# Substitutions in an antibody against a Lutibacter HIRAN domain protein

Our target is a HIRAN domain-containing protein from Lutibacter. The site we are looking at is a loop and its flanking strands, together with a neighbouring loop and helix.

Here is the target: MSGRIKFEDRVFYISVRGIRFENSDGSSRTEYLLKLKPNDKLELVKEPDNIFDKHAVKIVYEKNLQIGYVPKELSSIISEYLESGLRYEIKHLNISRAEIGYRLSCEFNLKFSKEI

And here is our starting antibody Fv: VH: DVQLQESGPSLVKPSQTLSLTCSVTGDSITSRAWSWIRKFPGNRLEYMGYVSKDGSTYYNPSLKSRISITRDTSKNQYYLDLNSVTTEDTATYYCANGILDYWGQGTLVTVSA VL: DIVLTQSPATLSVTPGNSVSLSCRASQSVDLFLHWYQQKSHESPRLLIKYASMSESGIPSRFRGRGRGTRFRLSINSVETEDFGMYFCQQGLDDNLTFGGGTKLEIK

Predicted complex (target, then binder):
């Protein structure tokens, strides 16, 4: 039984979460973000087996170099958009140092649309 | 091109308030976070706290009841007030930005009767 | 508080020789470990950020390594201007802490 899903073109503002923590394989998200090159493209990968958020969405480049997560408050809706058939683009990628202690911040616009 | 300069008294009596000014040139005081750090005799450094871009503050828990960090955007300055000082507060006081890559020259403050 | 323990407290070296300074954190700070040099009557100077990244203008003889709880600063072929204090600093959260320092002095 198919329900009718109403997904319109939409832009989300994403502040990457969890950059300062290690990945489950022991790799450093900060290290991956420091190594990110201008030509690298960020991708969104669902993580349904995440024990803290069943809707968790990882942010990676080169298929598996994780730099963090989509914010938990947005993970459910973004997970739905990833399943919607809409395509997405990542725009206005900004990597900066936080105000204190050299923590990295990473922000971007996530645009879903039928015609990318 | 960002420069920081501490100013204030070099001698403060016990129980009084230590008040210092950091003058910032080369950047707007509202463009980043600004910190206070001190170095005790014997070379121990202690992070005291910061004021962020939006004016919110963080204070080291060991100082929380005695410390205040404020700013004046029209003068491009930020301030340290440390209340109820004792001789254990004798130190060289530094201002710095939030990520600690720009430091002032430091000012020695002696707390003595 | 995250405690940073530096060793040795004092390191005597003849110019031209190489040294390695240690910093241990009481809990993981990932790559948020930074190294500062402070010479007499000067302000601290940032040398290395994120454990291994040299700050602009720092001579290549200074090298950092480590992640998590164990970090080292190496100085290859120590020069006379290198003598002074060296501090590690962690920036994992808002409560930044410094190590107790290593004094590098002429042997």
């Amino acid at each position: 039984m198919s329900g009718r899903i109403k997904f319109e073109d939409r832009v989300f503002y994403i502040s990457v979460r969890g950059i300062r923590f290690e990945n489950s394989d022991g790799s450093s998200r900060t290290e991956y973000l420091l190594k990110l090159k201008p030509n690298d493209k960020l991708e969104l990968v669902k993580e349904p087996d995440n024990i803290f958020d069943k809707h968790a969405v990882k942010i990676v480049y080169e298929k598996n170099l994780q730099i963090g997560y989509v914010p938990k408050e947005l993970s459910s809706i973004i997970s739905e958009y990833l399943e919607s058939g809409l395509r997405y683009e990542i725009k206005h990628l900004n990597i900066s140092r936080a105000e204190i202690g050299y923590r990295l911040s990473c922000e971007f616009n996530l645009k879903f649309s039928k015609e990318i | 091109d960002v420069q920081l300069q501490e100013s204030g008294p070099s001698l403060v009596k016990p129980s009084q308030t230590l008040s210092l000014t950091c003058s910032v040139t080369g950047d707007s005081i509202t463009s980043r976070a600004w910190s206070w750090i001190r170095k005790f005799p014997g070379n121990r450094l202690e992070y005291m706290g910061y004021v962020s871009k939006d004016g919110s503050t963080y204070y080291n828990p060991s100082l929380k009841s005695r410390i205040s960090i404020t700013r004046d955007t029209s003068k491009n300055q930020y301030y340290l007030d440390l209340n109820s000082v004792t001789t254990e507060d004798t130190a060289t006081y530094y201002c710095a930005n939030g990520i600690l890559d720009y430091w002032g020259q430091g000012t020695l403050v002696t707390v003595s009767a | 508080d995250i405690v940073l323990t530096q060793s040795p407290a004092t390191l005597s070296v003849t110019p031209g020789n190489s040294v390695s300074l240690s910093c241990r954190a009481s809990q993981s700070v990932d790559l948020f470990l930074h190294w500062y040099q402070q010479k007499s009557h000067e302000s601290p100077r940032l040398l290395i950020k994120y454990a291994s990244m040299s700050e602009s203008g720092i001579p290549s003889r200074f090298r950092g390594r480590g992640r998590g709880t164990r970090f080292r600063l190496s100085i290859n072929s120590v020069e006379t201007e290198d003598f002074g204090m060296y501090f590690c600093q962690q920036g994992l959260d808002d409560n930044l802490t410094f190590g107790g320092g290593t004094k590098l002095e002429i042997k």

Every structure and effect I describe comes from a computational prediction, so real binding may differ. Numbering is sequential along each chain. Antibody residues always carry VH or VL, and all others belong to the target.

At the outset, VH meets the target around Glu99 and Ile100, while VL surrounds Tyr102 and reaches Arg20, Arg103 and the helix bearing Thr30 and Leu34. We compare each mutant with the best design so far, the parent sequence.

Mutant 1. Basically, VH Ala33Asn + VH Ile99Met pushes predicted binding sharply downward. In the parent sequence, VH Ala33 in CDR-H1 rests against Glu99 and Ile100, and VH Ile99 in CDR-H3 against Arg97, Ile100 and Tyr102. The mutant cannot be placed reliably on the target, and we cannot tell which substitution is responsible.

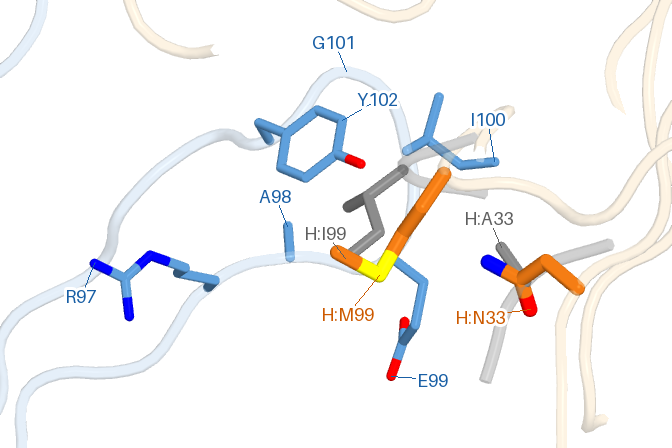
VH Ala33Asn + VH Ile99Met beside target Arg97 through Tyr102, with old side chains gray, new ones orange and target residues blue. In every panel, a dashed line is a polar contact in that particular model; the text follows the consensus of the predictions, so the two can differ.

Mutant 2. We evaluate VH Tyr50Asp, which badly hurts modelled binding. This CDR-H2 tyrosine lies against target Ile100, and with aspartate no trustworthy complex emerges. A short, charged side chain is probably poor cover for that hydrophobic residue.

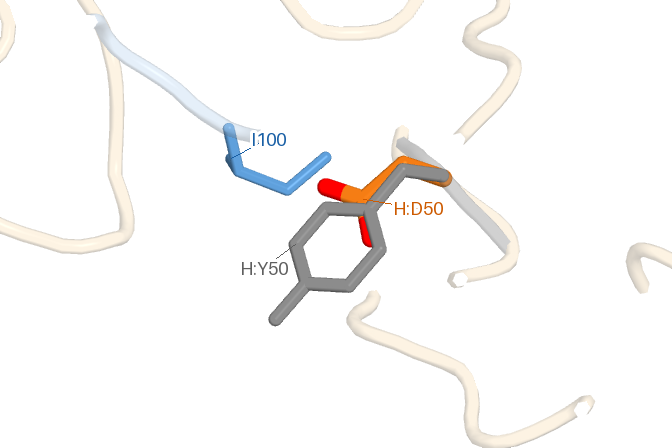
VH Tyr50Asp beside target Ile100.

Mutant 3. Engineered into the parent sequence, VL Tyr50Trp is expected to leave binding about the same. In CDR-L2, tryptophan keeps the hydrogen bond to the Tyr102 backbone and the packing against target Leu34, Tyr102 and Leu104, while trading Thr30 for Arg97. Either ring seems to serve, and we stay with tyrosine.

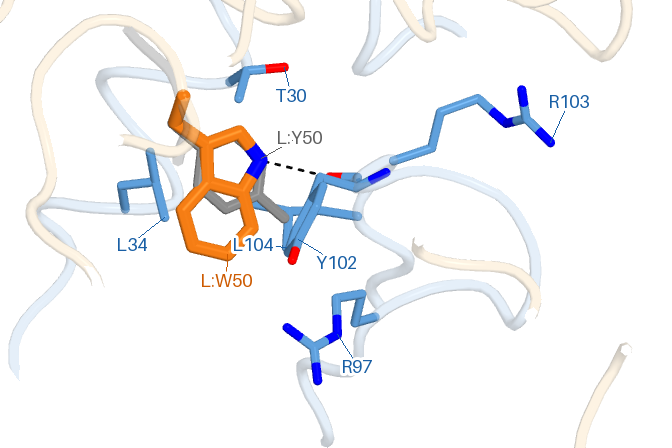
VL Tyr50Trp among target Thr30, Leu34, Arg97, Tyr102 and Leu104.

Mutant 4. Basically, VH Ile99Tyr + VL Leu92Tyr pushes computed binding upward. VH Tyr99 gives up contact with Ile100 but lies against Glu99 and hydrogen bonds to the Arg97 backbone, while its own backbone bonds to Glu99 and Tyr102. In CDR-L3, VL Tyr92 still leans on Arg20 and adds a backbone hydrogen bond to it. Tyrosine's mix of flat surface and polarity may suit this area, though we cannot divide the credit. Both substitutions enter the parent sequence.

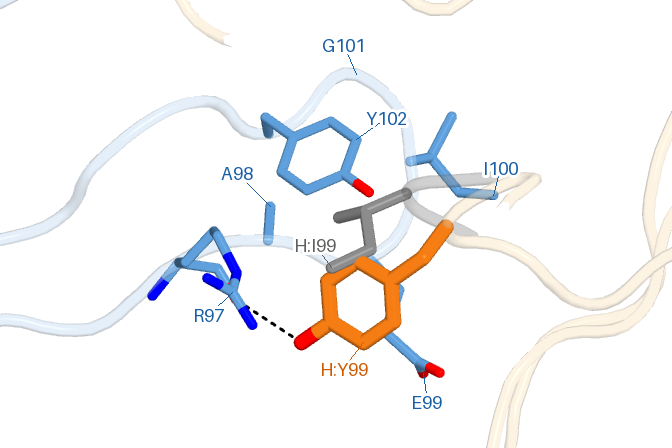
VH Ile99Tyr beside target Arg97 through Tyr102.

Mutant 5. We evaluate VL Gly91Pro, which is predicted to hurt binding severely. This CDR-L3 glycine hydrogen bonds to Arg103 through its backbone, and the mutant has no dependable placement. Proline restricts the backbone and adds bulk, either of which could disturb the fit.

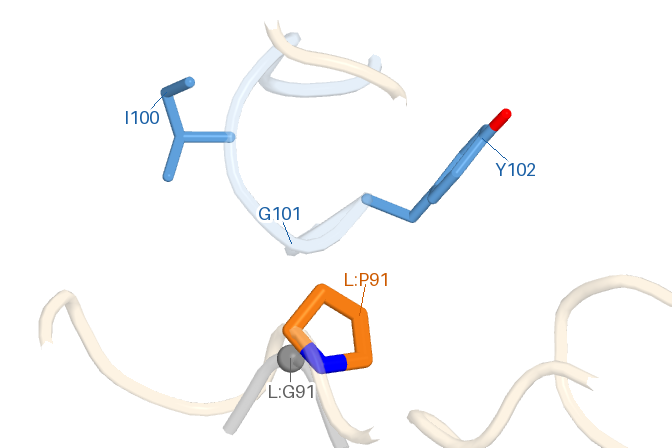
VL Gly91Pro, laid onto the parent sequence's pose, near target Ile100, Gly101 and Tyr102.

Mutant 6. Built into the parent sequence, VL His34Leu tightens modelled binding. This CDR-L1 position loses its hydrogen bond to the Gly101 backbone but stays against Tyr102. Elsewhere, VH Ser52 and VH Lys53 gain hydrogen bonds to Glu99, while VH Tyr99 loses its backbone bond there. A compact, nonpolar neighbour may suit Tyr102 better, and we carry the leucine forward.

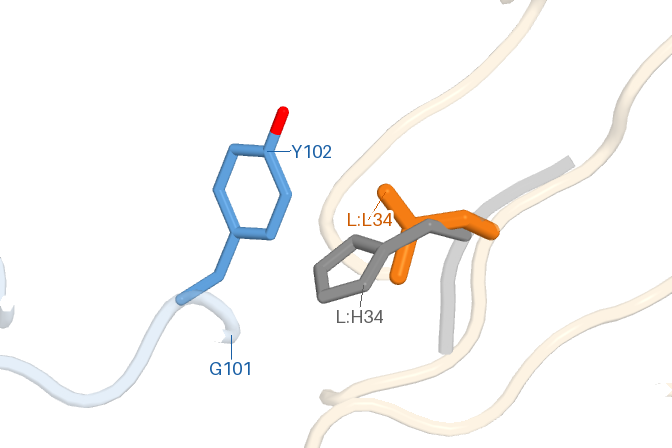
VL His34Leu beside target Gly101 and Tyr102.

Mutant 7. Basically, VH Lys53Asn + VL Leu96Asp sends expected binding downward. VH Lys53 in CDR-H2 offers Glu99 packing and a backbone hydrogen bond, and VL Leu96 in CDR-L3 covers Ile100. Their replacements only graze those partners. Removing a positive charge near glutamate could cost something, as could putting an acid near isoleucine, but neither is tested alone.

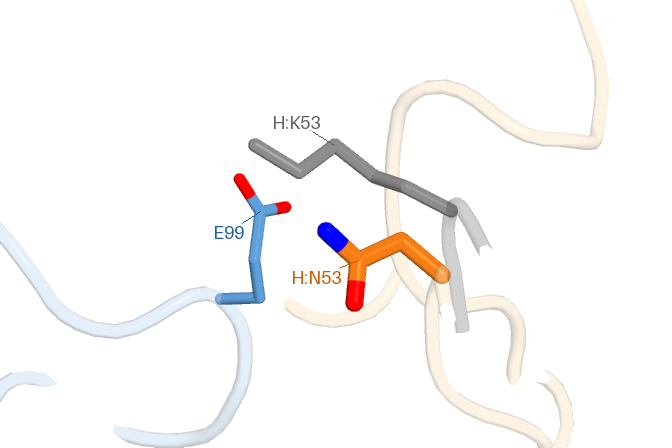
VH Lys53Asn beside target Glu99.

Mutant 8. We evaluate VL Tyr50Arg, which hurts computed binding. Like tyrosine, arginine touches target Leu34 and Tyr102 and bonds to the Tyr102 backbone, although VL Met53 loses contact with target Leu34. The direct contacts do not explain the drop; perhaps a flexible, charged chain suits this nonpolar patch less well than a ring.

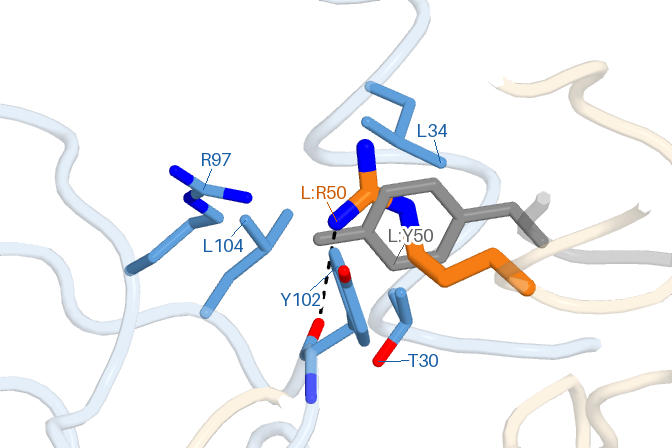
VL Tyr50Arg among target Leu34, Arg97, Tyr102 and Leu104.

Mutant 9. Placed in the parent sequence, VL Tyr50Leu loosens predicted binding. Leucine still meets target Leu34 and Tyr102, but the hydrogen bond goes, and VL Met53 again loses target Leu34. Taken with tryptophan and arginine, this suggests that the position needs a ring and a hydrogen bond donor together.

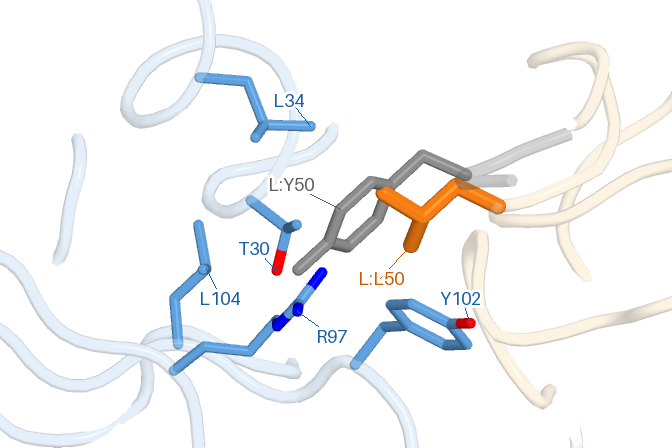
VL Tyr50Leu among target Thr30, Leu34, Tyr102 and Leu104.

Mutant 10. Basically, VL Tyr92Glu moves modelled binding downward. The backbone still bonds to Arg103, but both the packing and the hydrogen bond with Arg20 disappear. You might expect glutamate to pair with an arginine, yet it forms no salt bridge. Arg20 apparently prefers a surface to lie against.

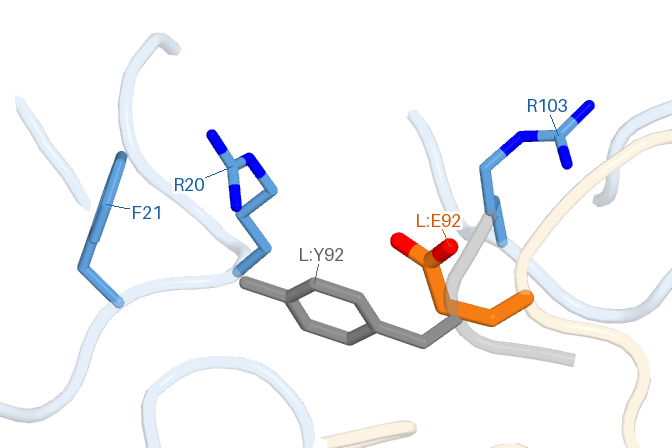
VL Tyr92Glu near target Arg20, Phe21 and Arg103.

Mutant 11. We evaluate VL Leu34Trp, which is expected to hurt binding. Tryptophan keeps the contact with Tyr102, and VL Gln89 now reaches that residue too. However, VH Tyr99 loses its packing on Tyr102 and a hydrogen bond to the Ala98 backbone. The large ring probably crowds a space that both chains share.

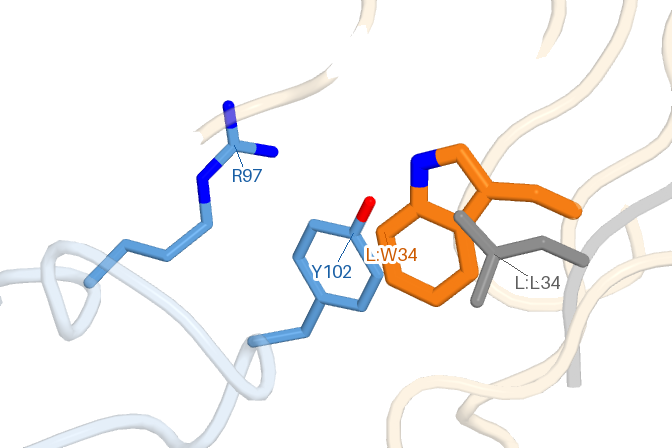
VL Leu34Trp beside target Arg97 and Tyr102.

Mutant 12. Engineered into the parent sequence, VL Phe32Tyr tightens computed binding. This CDR-L1 ring remains nestled among Arg20, Thr30, Tyr102 and Arg103, and its new hydroxyl bonds to Thr30 and the Leu104 backbone. Some VH contacts with Glu99 and Ile100 are lost, but adding polar bonds while preserving the ring's packing seems to outweigh that. We keep this tyrosine.

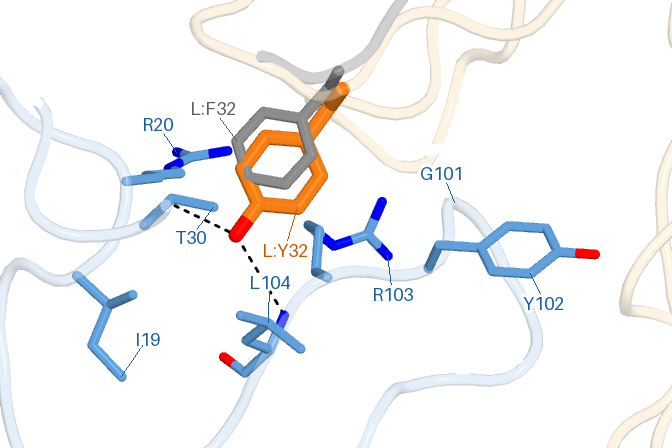
VL Phe32Tyr among target Arg20, Thr30, Tyr102, Arg103 and Leu104.

Mutant 13. Basically, VL Asp93Gln leaves predicted binding about where it is. This CDR-L3 aspartate bonds to Arg103 through its backbone, whereas glutamine hardly reaches that residue. Neither the bond nor the charge appears essential, and the parent sequence stands.

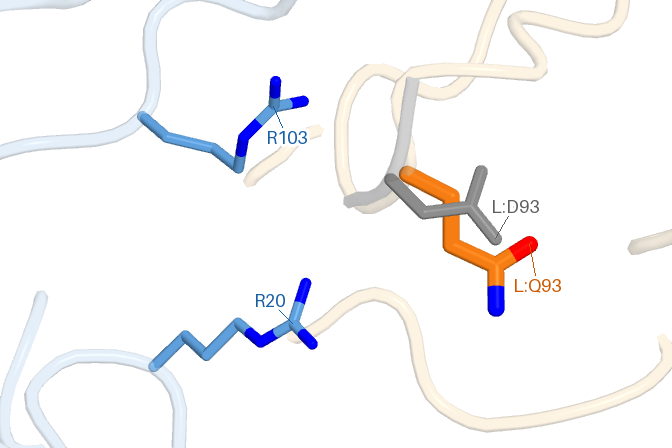
VL Asp93Gln near target Arg20 and Arg103.

Mutant 14. We evaluate VL Leu31Met + VL Tyr32Asn, which hurts modelled binding. In CDR-L1, methionine keeps Glu31 and trades Thr30 for target Leu34. Asparagine retains only the contact with Tyr102, giving up the ring's other packing and the hydroxyl's bonds. Losing the ring is a plausible cause, although the methionine may contribute.

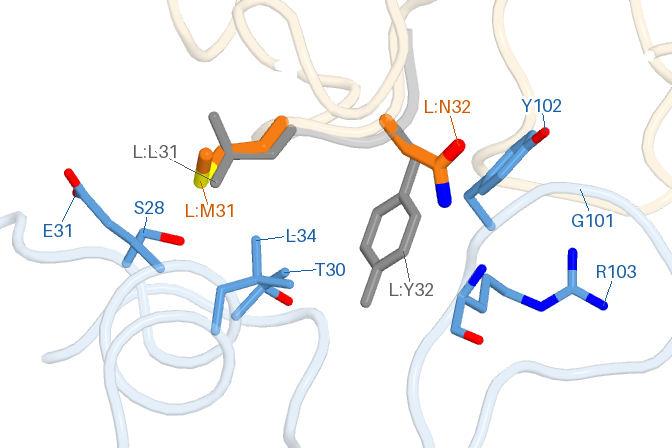
VL Leu31Met + VL Tyr32Asn near target Thr30, Glu31, Leu34, Tyr102 and Arg103.

Mutant 15. Introduced into the parent sequence, VL Asp93Trp roughly preserves expected binding. The backbone bond to Arg103 gives way to packing against Arg20. With such different side chains faring alike, the position looks tolerant, and aspartate stays.

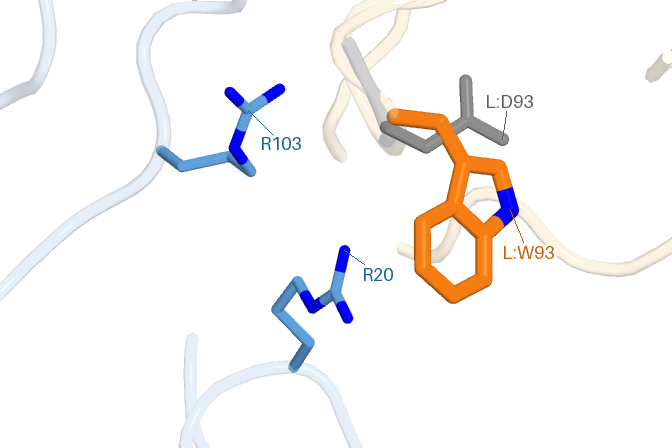
VL Asp93Trp near target Arg20 and Arg103.

Our best design, then, carries VH Ile99Tyr + VL Phe32Tyr + VL His34Leu + VL Leu92Tyr. It is predicted to bind far better than the starting antibody, with a confidently modelled interface.

Here is its sequence: VH: DVQLQESGPSLVKPSQTLSLTCSVTGDSITSRAWSWIRKFPGNRLEYMGYVSKDGSTYYNPSLKSRISITRDTSKNQYYLDLNSVTTEDTATYYCANGYLDYWGQGTLVTVSA VL: DIVLTQSPATLSVTPGNSVSLSCRASQSVDLYLLWYQQKSHESPRLLIKYASMSESGIPSRFRGRGRGTRFRLSINSVETEDFGMYFCQQGYDDNLTFGGGTKLEIK

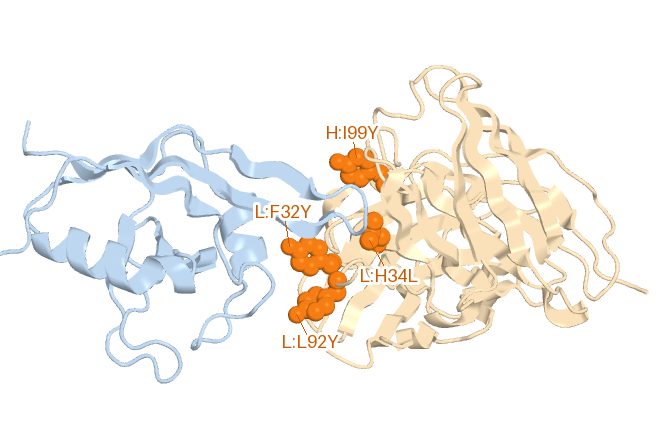
The whole final complex, with the target pale blue, the antibody pale orange and side chains that differ from the start as orange spheres.

So what does this target want? The predictions favor enclosing its Tyr102 with tyrosine at VL 32, a compact hydrophobic residue such as leucine at VL 34, and a hydrogen-bonding ring, tyrosine or tryptophan, at VL 50. They also favor tyrosines at VH 99, along the Arg97 to Tyr102 stretch, and at VL 92, against Arg20, though that gain belongs to the pair. They support keeping VH Tyr50 against Ile100 and glycine at VL 91. Less certainly, since these change only in pairs, they support keeping VH Ala33, VH Lys53 and VL Leu96. VL 93 leaves room for variety.

The predictions argue against acids in place of the side chains that cover Ile100 or Arg20, proline at VL 91, tryptophan's bulk at VL 34, and losing the ring at VL 50. Overall, they favor rings that fit snugly and can also hydrogen bond to the target's backbone.